Scientist: How does a helical minibinder grip a patch of strands and loops where aromatic rings and prolines lie among charged and polar groups? It has to cover the greasy parts without leaving a buried charge unpaired. The target is bleomycin resistance protein.

Target sequence: MADANSATRAAGRARVKSSTPVFLVGDIQATISWYQRIGFEAEYFPPGFGILSRDDVRIFVQGHPGYKRPHDPGRYERDAWDLYIETDNVAALFAEFSDQPEVEITGALSERDYGQIEFEVTDPNGYVLVFAQPSDS

Starting binder: MSLVEKLARKEMTIEEFEELAAILEEYVRKNRDRFTEGELLASGYHAGSTRYYAGEDTPEGIEQAYQHLADFLEMVRSN

The two are predicted to dock like this:
């Protein structure tokens, strides 16, 4: 185990900065349109690459015609999250998404015992996005 | 006949798919300041997809490889 005198390791370490999820999808244009309904901007590079962004959040999408996510409802029921996104106002975001009739809210806004207020949406490919705000903010 | 003319006529060999993709990648790498960040990311995607689909060596894969390589060339031409 490294001891407390390993300051050289800490001082010289390369830093990781961010991550960008990559979603594989069967219909990239439909996917882009859906994310635009929830306020993402999109940069599309045909035939099958897209960059979705809203504020500091970025998602890459890769389109493969006919692709369908492997899905087993008994195996991947509603417990599996694909993306967890923090927001400074989860109640306002929930209201915004609730105004979109094509957007399926799959988990209603609620306060969780681990200190987050959150809600869940599922995109047309089955990717599950959770938007959250710490309960004390 | 140039590789670009072979692309337009769909008369490329599998090796020529790789050759033209590599030329375009090299051009992008040497001229990074002419491309947006999204275009730089897309160039890697186009090159990788060209190689993947050409390597399947099926009629459907070859058509996808042509589509990716043609779009890659167009992106490069547009700077």
């Amino acid at each position: 185990m490294a001891d407390a005198n390993s300051a050289t390791r800490a001082a010289g370490r390369a830093r990781v900065k961010s991550s960008t999820p990559v979603f594989l999808v069967g219909d990239i244009q439909a996917t882009i349109s859906w994310y635009q309904r929830i306020g993402f901007e999109a940069e599309y590079f045909p035939p099958g690459f897209g960059i979705l962004s809203r504020d500091d959040v970025r998602i890459f999408v890769q389109g493969h015609p006919g692709y369908k996510r492997p899905h087993d409802p008994g195996r991947y029921e509603r417990d599996a999250w694909d993306l967890y996104i923090e927001t400074d106002n989860v109640a306002a975001l929930f209201a915004e998404f609730s105004d979109q009739p094509e957007v399926e809210i799959t988990g209603a806004l609620s306060e969780r015992d681990y200190g987050q207020i959150e809600f869940e949406v599922t995109d047309p490919n089955g990717y599950v996005l959770v938007f959250a705000q710490p309960s004390d903010s | 006949m140039s590789l670009v003319e072979k692309l337009a006529r769909k008369e490329m060999t599998i090796e020529e798919f790789e050759e033209l993709a590599a030329i375009l990648e090299e051009y992008v790498r040497k001229n990074r300041d002419r491309f947006t960040e999204g275009e730089l990311l897309a160039s890697g995607y186009h090159a990788g997809s060209t190689r993947y689909y050409a390597g399947e060596d099926t009629p459907e894969g070859i058509e996808q490889a042509y589509q990716h390589l043609a779009d890659f060339l167009e992106m490069v031409r547009s700077n």

Colleague: Every structure and binding change here is computed, not measured in a lab. Each step mutates the best design so far, which we call the template.

Scientist: Take the binder mutation L41Y. Is it deleterious to binding?

Colleague: No, it is predicted to be about neutral. On helix 3, L41 rests against the target's F49, I51 and F60. Tyrosine keeps both phenylalanines but loses I51, so the larger ring seems tolerated without adding anything. The template stays.

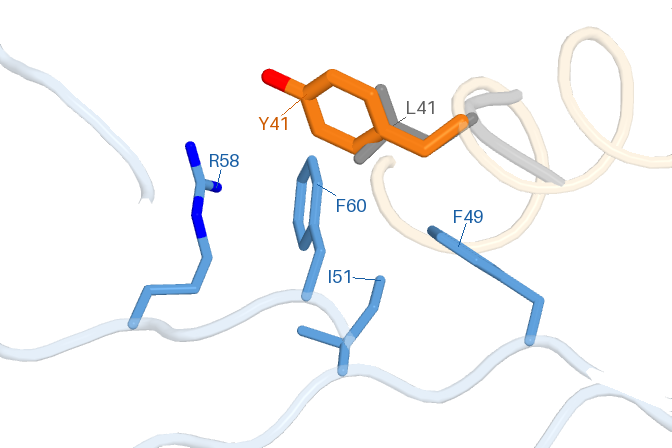
L41Y, with the old side chain gray, the new one orange, and target residues F49, I51, R58 and F60 blue. Only one of the repeated predictions is pictured each time, with dashes for its possible hydrogen bonds; the description keeps to bonds found in a majority of the models.

Scientist: Can I order Y45P without worrying about losing binding?

Colleague: No, binding is expected to drop. Y45 lies against the target's G48, F49 and Q62 and hydrogen-bonds to the G48 backbone. The proline variant cannot be placed reliably; it probably gives up those contacts and distorts helix 3.

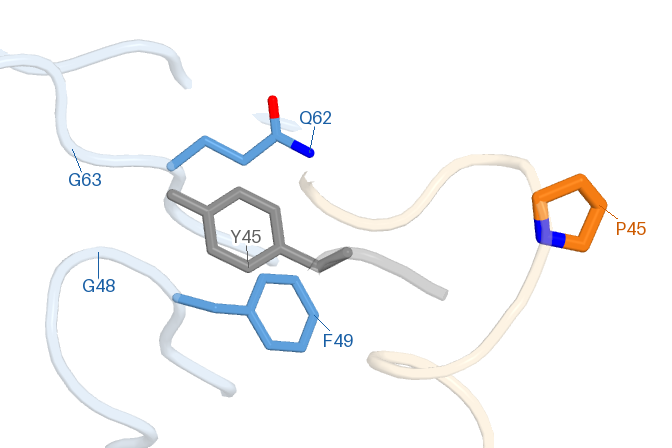
Y45P laid onto the template's pose, beside target G48, F49, Q62 and G63.

Scientist: Evaluate E37L: better binder, worse, or equivalent?

Colleague: Worse, in the prediction. E37, on helix 3, forms a salt bridge with the target's R58. The variant's position is uncertain, but leucine has no charge to offer arginine, which likely explains the loss.

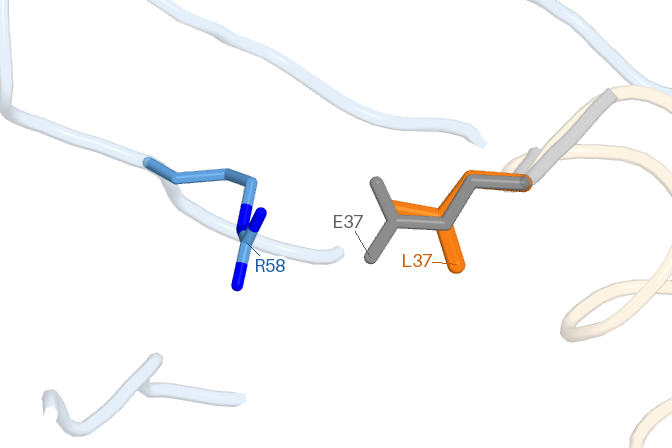
E37L beside target R58.

Scientist: Classify binding with E39K as increased, decreased or unchanged.

Colleague: Essentially unchanged, as computed, so it is not adopted. E39, also on helix 3, leans on the target's F45. Lysine's methylenes might do the same, but there is no dependable structure to confirm that.

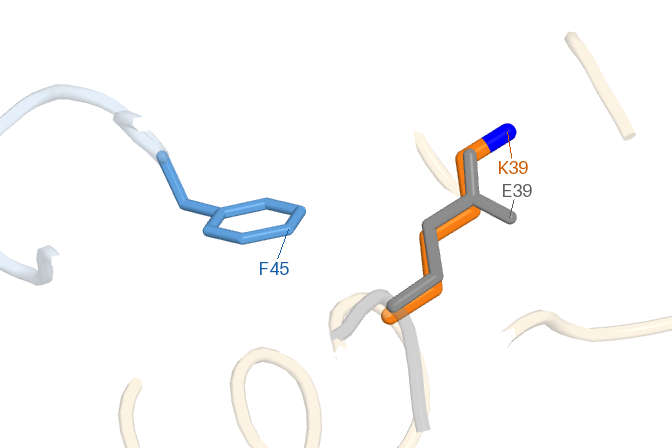
E39K beside target F45.

Scientist: Is the Y45N variant a weaker or stronger partner?

Colleague: Stronger, it appears from the prediction, and it becomes the template. Asparagine keeps only the contact with target F49, losing the hydrogen bond, while the binder's Q64 now meets the target's P65. Perhaps a smaller side chain lets the helices settle differently.

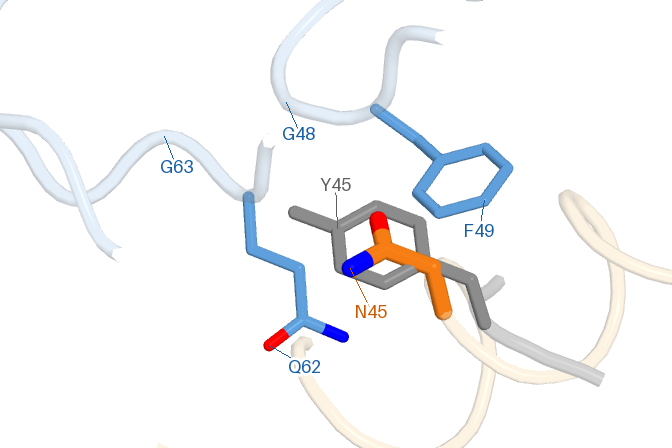
Y45N with target G48, F49, Q62 and G63.

Scientist: With L41D and D71E together, is binding tightened or loosened?

Colleague: Greatly loosened, by the look of the model. In this template L41 touches target F49 and F60, and D71, on helix 4, touches target P46 and P47. No trustworthy arrangement emerges for the variant. Burying a carboxylate among phenylalanines is a plausible cost, but the two effects cannot be separated.

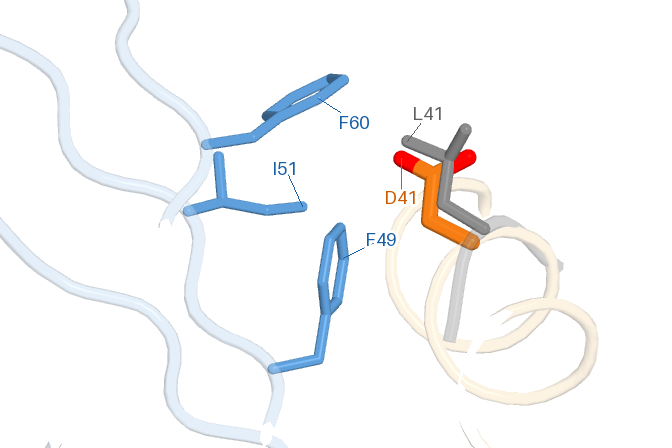
L41D laid onto the template's pose, with target F49, I51 and F60.

Scientist: Is H46A deleterious?

Colleague: Yes, it is predicted to be severely so, leaving the binder's placement unresolved. H46, on helix 3, only grazes the target's P46 and P47, so its contacts do not explain a loss that large.

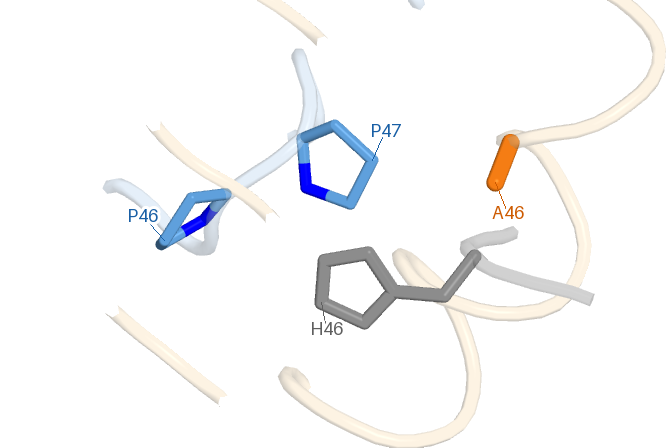
H46A near target P46 and P47.

Scientist: Can I safely order L41A?

Colleague: No, expect binding to fall. Alanine still reaches target F49 and F60, and the binder's A42 picks up F49, but its Q64 leaves target P65. A single methyl probably covers those rings less fully than leucine does.

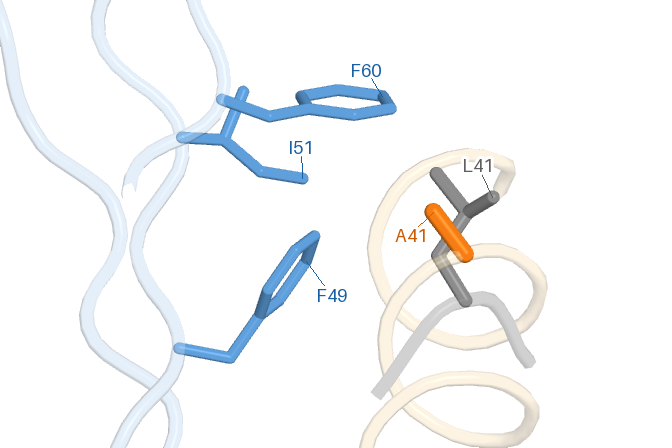
L41A with target F49, I51 and F60.

Scientist: How does D71H rate: better, worse or equivalent?

Colleague: A better binder, as modelled, so D71H joins Y45N in the template. Both side chains sit against the target's P46 and P47. With the partners unchanged, I infer that a largely neutral ring suits those nonpolar prolines better than a carboxylate, which prefers water.

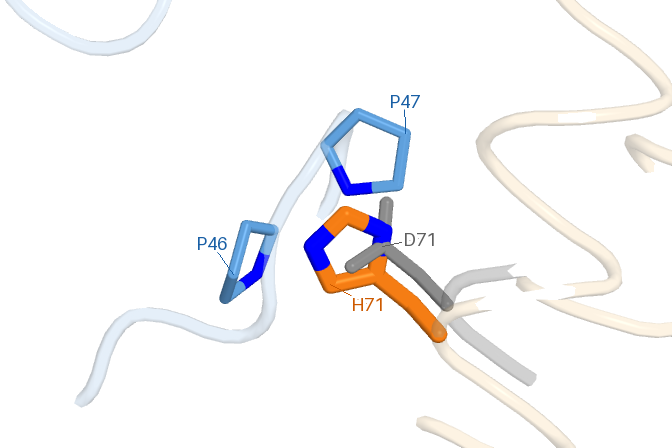
D71H against target P46 and P47.

Scientist: Does E37R with G38S leave binding increased, decreased or unchanged?

Colleague: Decreased, the prediction says. The salt bridge to target R58 gives way to two neighboring positive charges. G38, on helix 3, only skims target E43, F45 and I51, whereas serine hydrogen-bonds to E43 and rests on F45. The binder's Y52 also gains target H64. Repulsion may outweigh these additions, consistent with E37L, though neither mutation is tested alone.

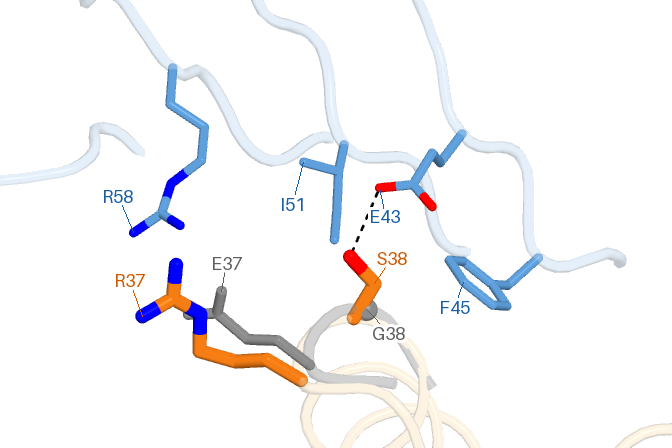
G38S and E37R with target E43, F45, I51 and R58.

Scientist: Does A42P make a weaker or stronger partner?

Colleague: Far weaker, according to the model, with no clear bound arrangement. A42 nestles against the target's F45 and F49. Proline lacks the amide hydrogen a helix uses, so it may bend helix 3 or crowd those rings.

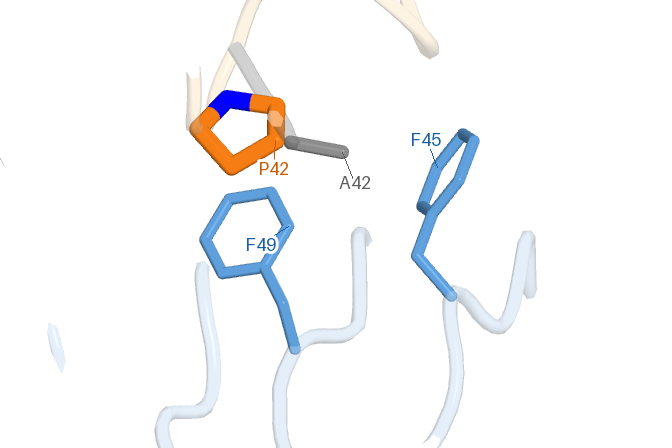
A42P laid onto the template's pose, with target F45 and F49.

Scientist: And with A42H, is binding tightened or loosened?

Colleague: Sharply loosened, in the prediction, and again the binder has no reliable position. Histidine is compatible with a helix, which suggests that space beside target F45 and F49 is the limit.

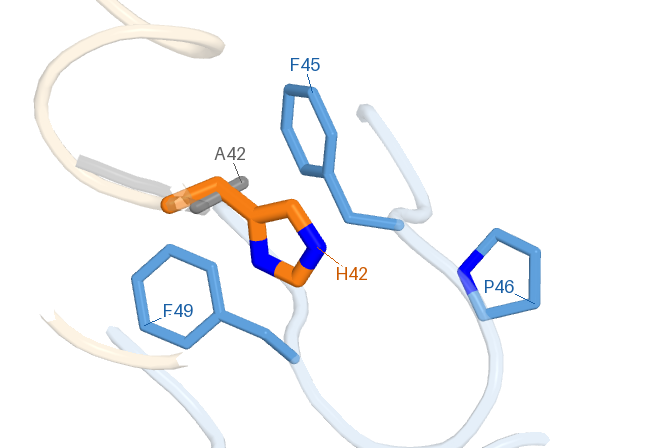
A42H with target F45, P46 and F49.

Scientist: Is A42L combined with Q64M deleterious?

Colleague: Yes, the computed loss is large. The template's A42 touches target F45 and F49, and its Q64, on helix 4, touches target P65; the variant's contacts are uncertain. Q64M may contribute, but every larger residue tried at 42 fares badly, even a hydrophobic one, which points toward crowding.

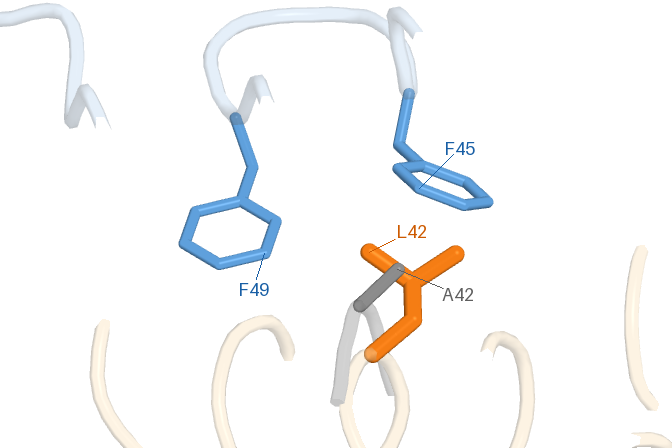
A42L with target F45 and F49.

Scientist: Could I order H68A without risking binding?

Colleague: No, predicted binding drops. H68, on helix 4, lies against target P47, which alanine scarcely reaches, and the binder's Y53 loses its packing against target H64. That proline seems to need a larger side chain over it.

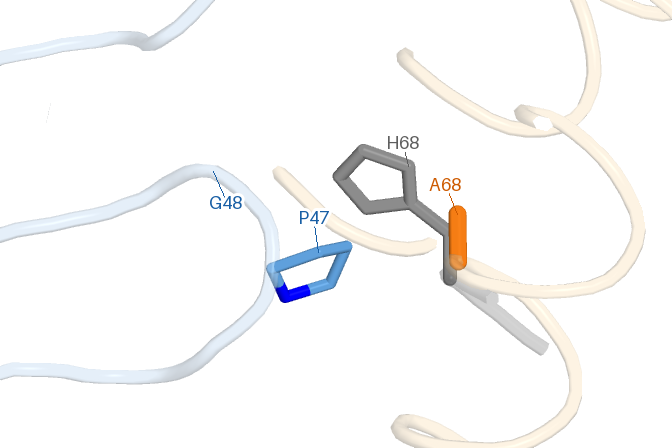
H68A near target P47 and G48.

Scientist: Evaluate N45D: better, worse or equivalent?

Colleague: Equivalent, as modelled, so N45 stays. Aspartate keeps the contact with target F49 and adds a hydrogen bond to target Q62, while binder Y53 stops packing against target H64. The gain and loss may cancel.

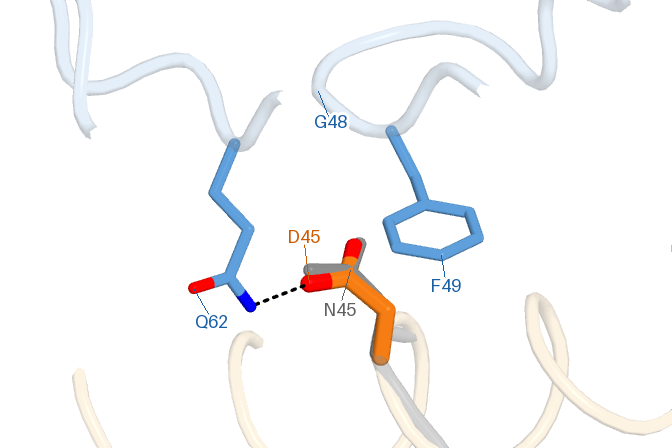
N45D with target G48, F49 and Q62.

Scientist: How would you classify the effect of E39F on binding?

Colleague: Decreased, by a wide predicted margin. Phenylalanine hardly meets target F45, where glutamate makes contact. The binder's H46 and M75 now reach F45, and its Y53 loses packing against target H64. The rigid ring may fit poorly where flexible glutamate and lysine are tolerated, but the contacts leave the size of the loss unexplained.

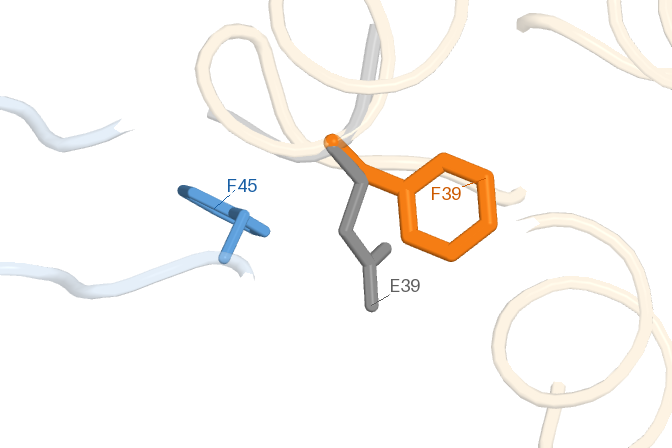
E39F beside target F45.

Scientist: Is the variant with L41Y and H68Y a weaker or stronger partner?

Colleague: Stronger, the prediction suggests, and both are kept. Y41 adds target I51 and R58 to leucine's F49 and F60, and Y68 covers target G48 as well as P47. The binder's H46 and M75 meet target F45, and H46 hydrogen-bonds to the target's P46 backbone. Broader coverage probably helps, but neither mutation earns sole credit: L41Y alone looks neutral, but on a different template.

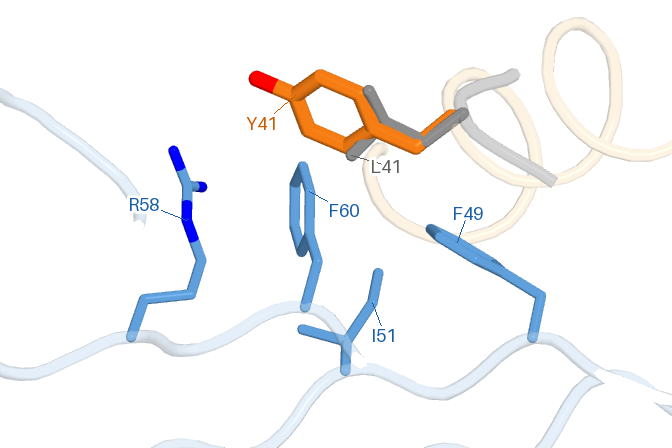
L41Y with target F49, I51, R58 and F60.

Scientist: Which design ranks best overall?

Colleague: That one, carrying L41Y, Y45N, H68Y and D71H. Its predicted binding is far better than the starting design's, and its interface is modelled with confidence.

Final sequence: MSLVEKLARKEMTIEEFEELAAILEEYVRKNRDRFTEGELYASGNHAGSTRYYAGEDTPEGIEQAYQYLAHFLEMVRSN

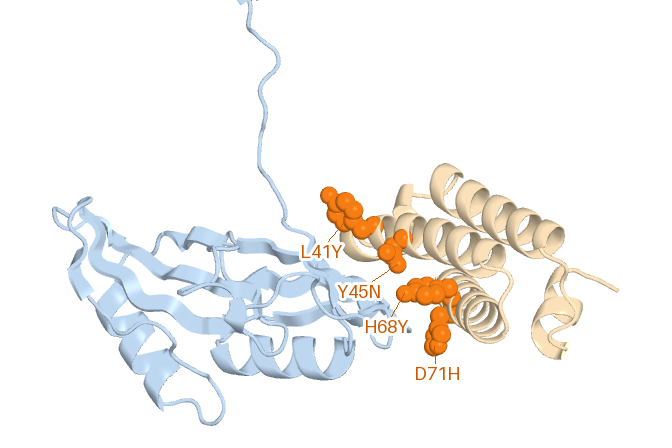
The final complex, with the target pale blue, the binder pale orange, and side chains that differ from the start as orange spheres.

Scientist: So what does this target want from a binder?

Colleague: On helix 3, the predictions favor glutamate at 37 to pair with target R58, a large side chain such as leucine or tyrosine at 41 over target F49 and F60, and a small alanine at 42 against target F45 and F49. They prefer compact, polar asparagine or aspartate at 45, histidine at 46, and a flexible polar residue at 39.

On helix 4, they favor rings over the target's P46 and P47: histidine at 71, and histidine or tyrosine at 68, the latter seen only alongside Y41. The binder's Y53, Q64, Q67 and M75 complete the modelled interface, though none is varied alone.

They argue against proline at 42 or 45, added bulk at 42, phenylalanine at 39, removing the negative charge at 37, trimming 41, 46 or 68 to alanine, and probably an acid at 41.